# Substitutions in a nanobody against RecX

The target is the regulatory protein RecX from Eubacteriales, possibly a single domain of it.

Target sequence: MLITAIEPRRKSLSAVYIDGEFAMKLDTFTLMKEGIKAGVEIDDQQLKDIIDKSDAYRAKEKALYLIGYRDHSKKELSDKIRRTCSKEAAEQAADKMEELGLVNDENYAKRYAAQLLRSKHMAPRGIAYKLREKGIDRDLIDKIIDEMEFDTIGEIKVILEKKYPRYHEDEKINRRAAAYLQRMGYGYGDIKTAMNSNEEYY

The site is mostly helical. One target stretch presents F29, M32 and K33, while another, from Y57 to Y69, mixes aromatic, aliphatic and charged side chains. R10, on a strand, and the loop residues K11 and S12 lie alongside.

The binder is a 117-residue nanobody, numbered sequentially like the target and not by an antibody scheme.

Starting design: EVQLVESGGGLVQPGGSLRLSCAASGGNLRFAPFGWFRQAPGKEREFVAAINSVLGITAYADSVKGRFTISADNSKNTAYLQMNSLKPEDTAVYYCAKSDYDSFIDWGQGTLVTVSS

This is the structural model for those sequences.
């Protein structure tokens, strides 16, 4: 089969024309590296090899693009890449980013856990759930939660004093406070303990 | 938006050498590959070389393999094209290009290389 034209397109893709007709879009860098241009003749096996190389390279380039905007967990990165690339290419790209030190689930999880506590005052159970959503290993989640040295009752008291200072005077406010604390991942027993205590929290 | 500025062009004798530079600024595309293209008078723009330095991957046109070397300095967001054993047919305006995964190719203004006695 004869490559008759290569035309640049968006997203680092090029339109490939075979025997005068549009065939497919392939990664522009891959086409350049493999020497694919108008006038080149290829067989079916060569075409299959180029398609596979294009998919693999595009998965890595997408990984670099995503990482350039923010950190990702390995699972989050792989899941995003799979939207447009094969499962195999997405996993290989995520593995490569980890090998290069551009993905590190431990560093990601520590930072994300701190953000959830600081920004949302989330309880350990809630933090663990969010980390699990990101694909963080259970043993690593447990390690991170332990390292935070979380004061559950003290944190509930801080929230009550800041957001619901009249919770002990009004049953409606008390119920809203308890509901909010449950959404943040606090257990019923700890909520009740904090609400029934007279100790101040600094 | 990325801006690209080429430099290092000039007049050189056949067999000589030049080093082109491309400095990128703006945008958040530090991991995107660099490319070099050239356009001779009356001809279409053609691929010369490309690099993804994070992945350690390069590509060259057959006409320049063994004579040209592309490199990048990510700390300066700059790509280089070392051109050795220059020939009269290498005479062209050389353009730097950078393309992110999700946008059009960004082009520099071009730098003229003339290879003549």
């Amino acid at each position: 089969m004869l490559i008759t034209a290569i035309e640049p397109r968006r997203k680092s893709l090029s339109a490939v024309y075979i025997d005068g007709e549009f065939a497919m879009k392939l990664d522009t860098f891959t086409l350049m590296k493999e020497g694919i241009k108008a006038g080149v003749e290829i067989d079916d096996q060569q075409l299959k090899d180029i398609i596979d190389k294009s998919d693999a390279y595009r998965a890595k380039e997408k990984a670099l693009y995503l990482i350039g905007y923010r950190d990702h967990s390995k699972k989050e990165l792989s899941d995003k890449i799979r939207r447009t690339c094969s499962k195999e290419a997405a996993e290989q790209a995520a593995d490569k980013m980890e090998e290069l030190g551009l993905v590190n689930d431990e560093n990601y999880a520590k930072r994300y856990a701190a953000q959830l506590l600081r920004s949302k005052h989330m309880a350990p159970r809630g933090i663990a759930y969010k980390l699990r959503e990101k694909g963080i290993d259970r043993d690593l989640i447990d390690k991170i939660i332990d390292e935070m040295e979380f004061d559950t009752i003290g944190e509930i008291k801080v929230i009550l004093e800041k957001k619901y200072p009249r919770y002990h005077e009004d049953e409606k406010i008390n119920r809203r406070a308890a509901a909010y604390l449950q959404r943040m991942g606090y257990g019923y027993g700890d909520i009740k303990t904090a609400m029934n205590s007279n100790e101040e929290y600094y | 938006e990325v801006q690209l500025v080429e430099s290092g062009g000039g007049l050189v004798q056949p067999g000589g050498s030049l080093r082109l530079s491309c400095a990128a600024s703006g945008g958040n595309l530090r991991f995107a590959p660099f490319g070099w293209f050239r356009q001779a008078p009356g001809k279409e723009r053609e691929f010369v070389a490309a690099i993804n330095s994070v992945l350690g991957i390069t590509a060259y046109a057959d006409s320049v393999k063994g004579r040209f070397t592309i490199s990048a300095d990510n700390s300066k967001n700059t790509a280089y094209l070392q051109m050795n054993s220059l020939k009269p047919e290498d005479t062209a305006v050389y353009y730097c290009a950078k393309s992110d995964y999700d946008s059009f190719i960004d082009w520099g203004q071009g730098t003229l290389v003339t290879v003549s006695s």

All structures and effects on binding here are computed predictions, not measurements. Each candidate is built on, and compared with, the working design, meaning the best one so far.

## 1. L55V

Binder L55, in CDR2, rests against target Y57, K60 and L64. With L55V, predicted binding drops sharply.

The variant cannot be placed on the target with confidence, so its contacts are unknown. Valine is shorter and branches closer to the backbone, and it may fail to reach the surface leucine covers.

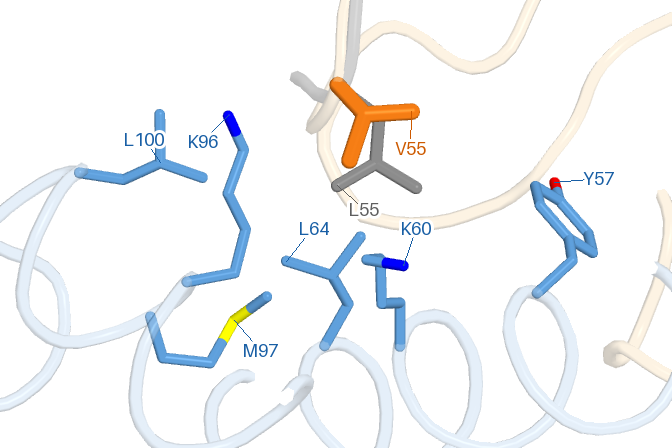
L55V laid onto the earlier pose near target Y57, K60 and L64, with the old side chain gray, the new one orange and target residues blue. Here and below, any dashes link polar atoms that lie close in one sampled model; the text follows the consensus of the predictions, so the two can differ.

## 2. Y101K

Binder Y101, in CDR3, lies among target R58, E61, K62 and Y65 and hydrogen-bonds to target T84. Against Y101K, the working design is expected to remain much the better binder.

No reliable binding geometry emerges. Lysine gives up the broad ring and brings a positive charge toward target R58 and K62, either of which could be costly.

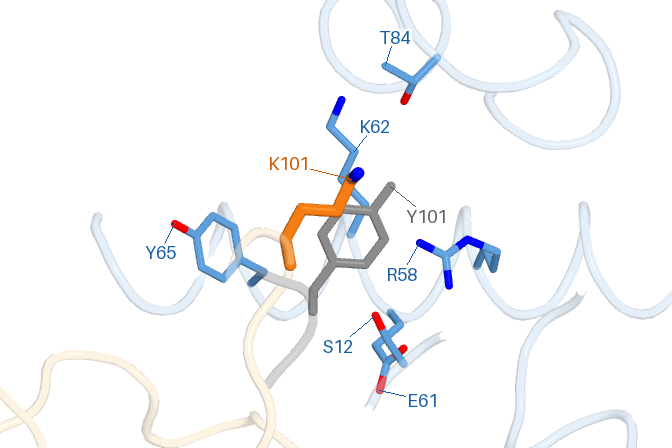
Y101K with target R58, E61, K62, Y65 and T84.

## 3. F31I

Binder F31, in CDR1, covers target L64, I67 and G68. F31I is predicted to destabilize the complex.

Isoleucine reaches only target L64. In CDR3, binder D100 loses its backbone hydrogen bond to target S12, and binder Y101 lets go of target E61 and T84. Hydrophobicity alone seems insufficient here: a flat ring can spread over the helix surface that glycine leaves open.

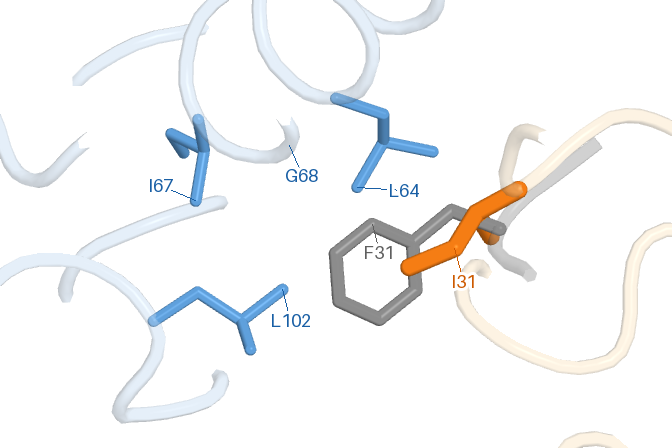
F31I with target L64, I67, G68 and L102.

## 4. Y101H

This candidate puts a smaller ring in place of binder Y101, which spans target R58, E61, K62 and Y65 and reaches T84. Modelled binding after Y101H is weaker.

Histidine keeps target Y65 and hydrogen-bonds to E61, but gives up R58, K62 and T84. Binder D102 gains backbone hydrogen bonds with target K11 and S12, while binder D100 leaves target Y65. The milder loss than with lysine suggests that a ring helps and that tyrosine's size serves better.

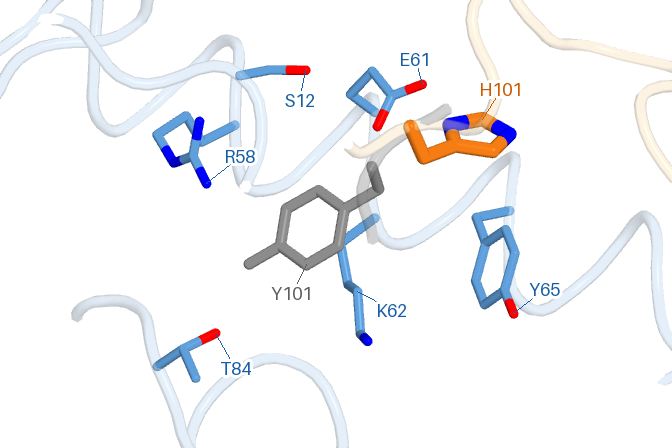
Y101H with target R58, E61, K62, Y65 and T84.

## 5. I57N

Binder I57, in CDR2, nestles against target F29, K33 and Y57. Predicted affinity for the I57N variant falls steeply.

The nanobody adopts a different pose, with the asparagine against target S86. A polar amide is probably a poor partner for the aromatic rings that isoleucine touched, leaving less to hold the original arrangement.

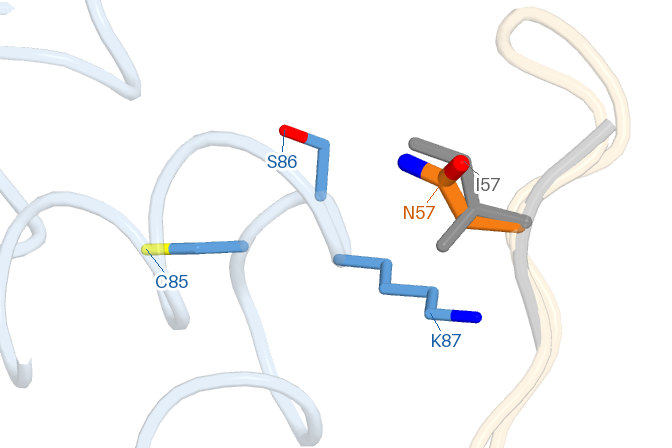
I57N, with the old binder laid onto the new pose, near target C85, S86 and K87.

## 6. N52H

Binder N52, in CDR2, touches target F29 and hydrogen-bonds to target Y57. With N52H, computed binding goes down by a large margin.

Histidine leans on target Y57 and hydrogen-bonds to E61, but leaves F29. Binder F31 loses target I67 and G68, and binder D100 loses target Y65. A rigid ring may be hard to fit here without disturbing the neighbouring loops.

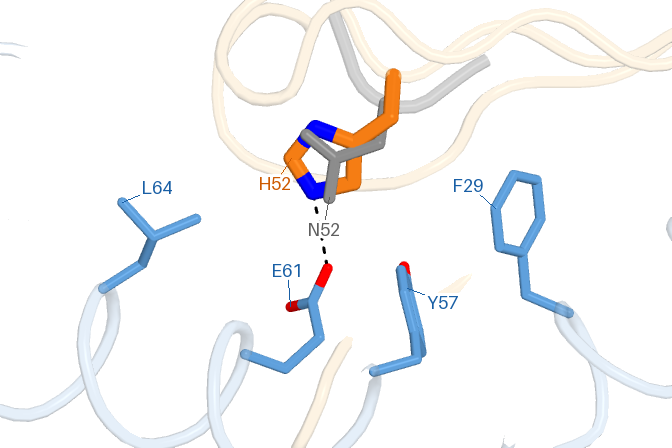
N52H with target F29, Y57, E61 and L64.

## 7. F104L

Binder F104, in CDR3, lies against target R10. F104L is predicted to outperform the working design as a binder, and it is carried forward.

Leucine touches the same arginine, so the contacts do not explain the gain. They do suggest that this position has no need of an aromatic ring.

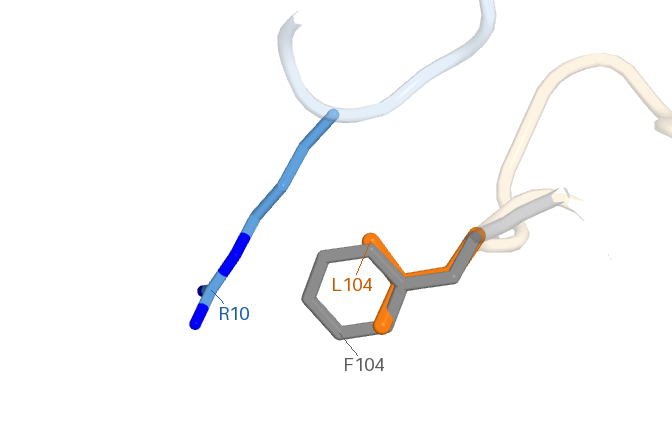
F104L with target R10.

## 8. L55V with L104 in place

The substitution is now made in the design carrying F104L, where binder L55 still meets target Y57, K60 and L64. L55V is predicted to destabilize this complex severely.

This time there is a pose to inspect, and valine retains only target K60. Losing Y57 and L64 supports the inference that leucine's reach matters, in both backgrounds.

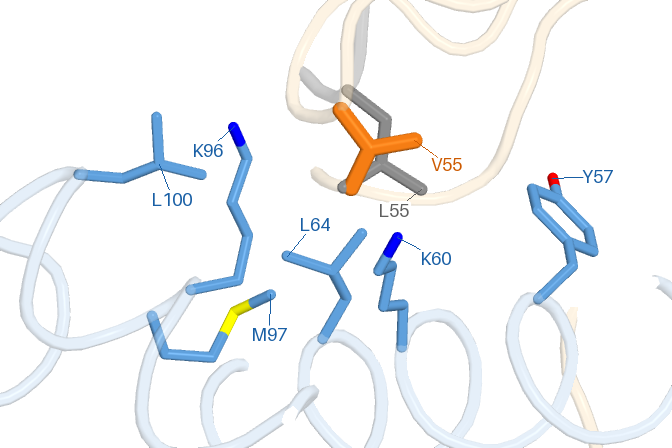
L55V with target Y57, K60, L64 and K96.

## 9. N52Q

In the current working design, binder N52 hydrogen-bonds to target Y57 and E61. Binding after N52Q is predicted to be stronger, and the substitution joins F104L in the working design.

Glutamine keeps the bond to target E61, drops the one to Y57 and lies against F29. Its extra methylene probably lets it combine nonpolar contact with a well-placed amide, with a flexibility that histidine lacks.

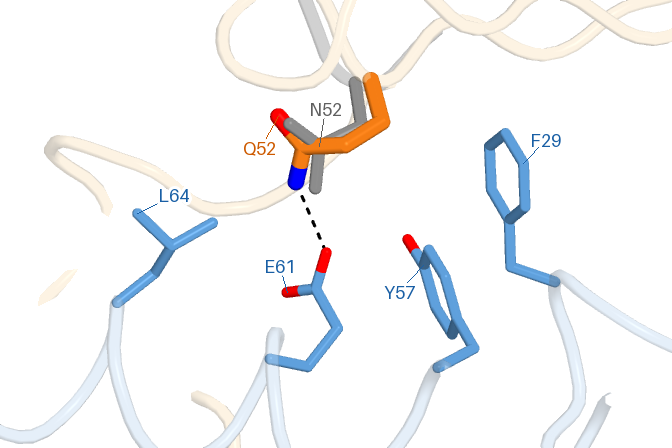
N52Q with target F29, Y57, E61 and L64.

## 10. S103T

Binder S103, in CDR3, forms a main-chain hydrogen bond with the backbone of target K11. Predicted affinity for the S103T variant stays about the same, so serine is kept.

Threonine only grazes target K11 and S12. Neither the added methyl group nor the loss of that bond appears to matter much.

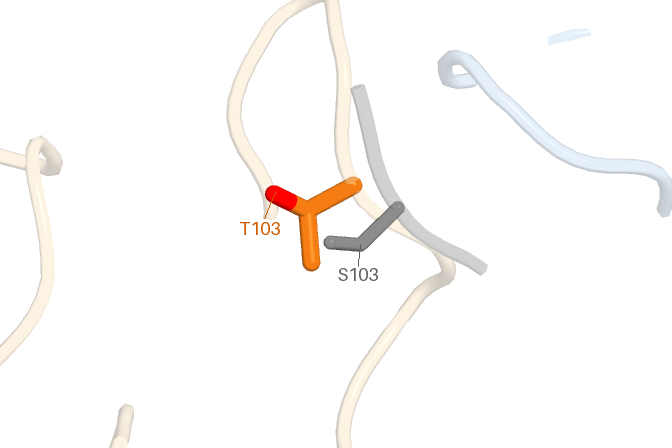
S103T, with no target residue close enough to be drawn.

## 11. I57R

Here a long, charged side chain replaces binder I57, the neighbour of target F29, K33 and Y57. With I57R, expected binding drops heavily.

Arginine keeps target F29 and Y57 but loses K33, whose positive charge may repel it. Binder Q52 gains packing with target E61, while in CDR1, binder N28 loses target Y65 and Y69 and binder F31 loses target I67. Together with the asparagine result, this suggests that the position needs a nonpolar side chain.

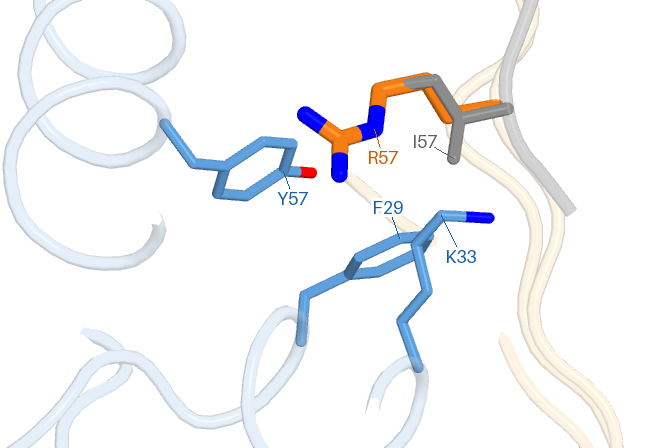
I57R with target F29, K33 and Y57.

## 12. P33A

Binder P33, in CDR1, touches target F29. P33A is predicted to roughly match the working design as a binder, and it is not adopted.

Alanine merely brushes target Y57 and E61. Binder N28 loses its hydrogen bond to the backbone of target Y65 and its contact with Y69. Neither these contacts nor the proline ring seem essential.

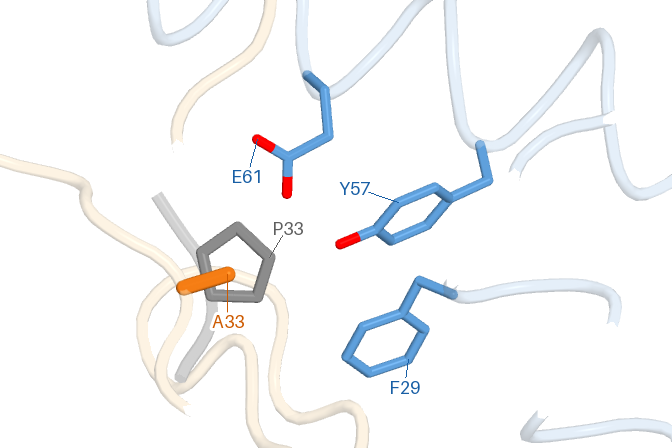
P33A with target F29, Y57 and E61.

## 13. Q52F

Binder Q52 lies against target F29 and hydrogen-bonds to target E61. Q52F is computed to destabilize the complex greatly.

Phenylalanine trades those partners for target Y57 and L64. Binder N28 loses target Y65 and Y69, and binder F31 loses target I67. The ring cannot hydrogen-bond to glutamate, and its bulk may also unseat CDR1.

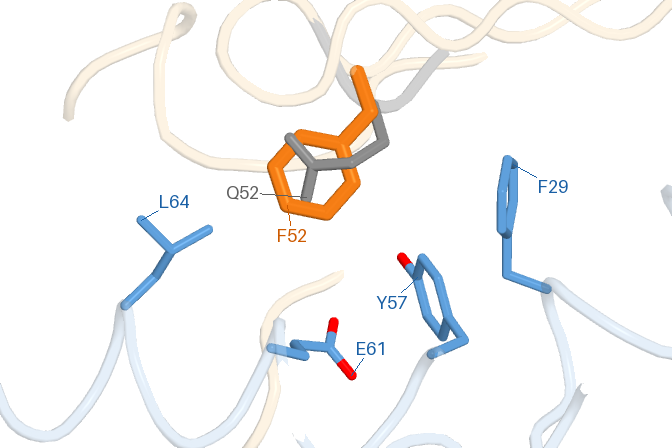
Q52F with target F29, Y57, E61 and L64.

## 14. Q52Y

This candidate puts a hydroxyl-bearing ring in place of binder Q52, the partner of target F29 and E61. Predicted binding after Q52Y is far weaker.

Tyrosine sits against target Y57 and L64 as phenylalanine does, with the same CDR1 losses and no bond to E61. Histidine did make that bond and still fared badly, so ring shape is the likelier common problem.

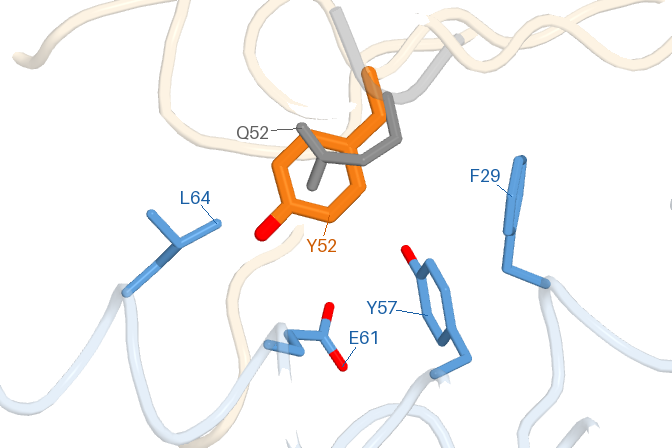
Q52Y with target F29, Y57, E61 and L64.

## 15. I51V

Binder I51, in CDR2, makes only glancing contact with target F29. Predicted affinity for the I51V variant is essentially unchanged, and isoleucine stays.

Valine is just as marginal to the interface. Trimming a carbon probably costs little when the side chain covers so little of the target.

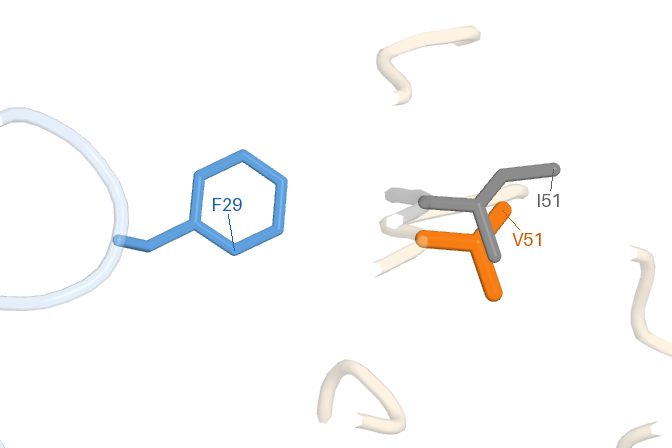
I51V with target F29.

## 16. S103P

Proline replaces binder S103, whose backbone hydrogen-bonds with that of target K11. With S103P, modelled binding declines sharply.

The proline sits against target P8 and R9 instead. Binder A59 gains target F29, but binder N28 loses target Y65 and Y69, and binder F31 loses target I67. Since threonine gives up the K11 bond without evident cost, the likelier cause is proline's constrained backbone reshaping CDR3.

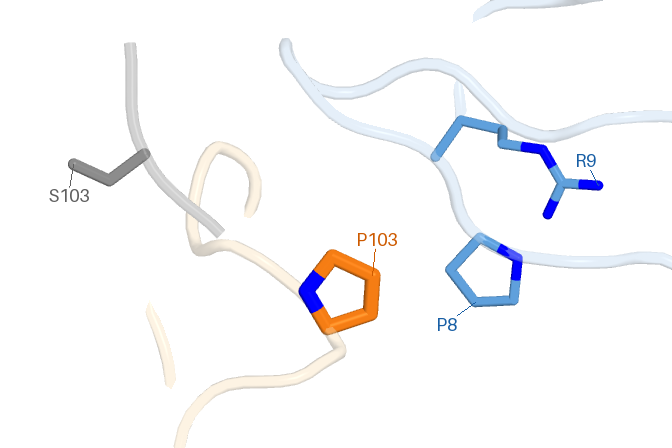
S103P, with the old binder laid onto the new pose, near target P8 and R9.

## 17. D102H

Binder D102, in CDR3, rests on target Y65. D102H is expected to bind about as well as the working design, which is retained.

Histidine keeps that contact, and binder N28 shifts its hydrogen bond from the backbone of target Y65 to that of G68. The negative charge at binder position 102 appears dispensable.

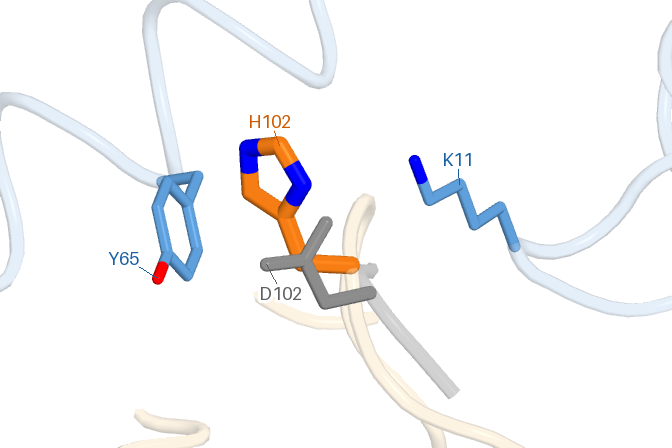
D102H with target K11 and Y65.

## 18. P33Y

A large aromatic residue replaces binder P33, next to target F29. P33Y is predicted to leave the complex about as stable as before, and proline stays.

Tyrosine touches target F29 and E61, and binder S103 gains a backbone hydrogen bond with target S12, while binder N28 loses target Y65 and Y69. With alanine also neutral, this position seems to tolerate a wide range of sizes.

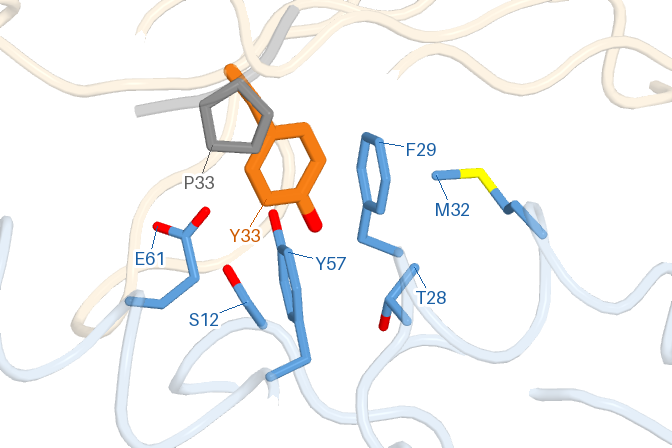
P33Y with target F29, M32, Y57 and E61.

## The final design and what the target wants

The best design carries N52Q and F104L. It is predicted to bind far better than the start, with a confidently modelled interface.

Final design: EVQLVESGGGLVQPGGSLRLSCAASGGNLRFAPFGWFRQAPGKEREFVAAIQSVLGITAYADSVKGRFTISADNSKNTAYLQMNSLKPEDTAVYYCAKSDYDSLIDWGQGTLVTVSS

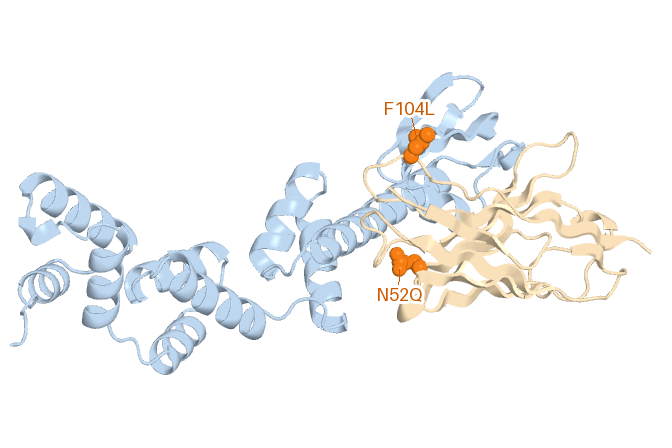
The whole final complex, with the target pale blue, the binder pale orange and the side chains that differ from the start as orange spheres.

The predictions favor nonpolar and aromatic coverage of the target's helices. In the binder, that means a nonpolar I57 against target F29, K33 and Y57, and the full length of L55 across target Y57, K60 and L64. It also means large rings at binder F31, over target L64, I67 and G68, and at binder Y101, among target R58, E61, K62 and Y65. Binder framework residues F37 and F47 meet target M32, though neither is varied here.

At binder position 52 the predictions favor a flexible amide, best of all glutamine, which touches target F29 and hydrogen-bonds to E61. At binder position 104 they prefer leucine to phenylalanine beside target R10, for reasons the contacts leave open. Binder positions 33, 51 and 102 accept the substitutions tried without clear gain, as does 103 with threonine.

The binder changes that the predictions argue against are rings at 52, polar or charged residues at 57, shortening at 55, replacing the large rings at 31 and 101, and proline at 103.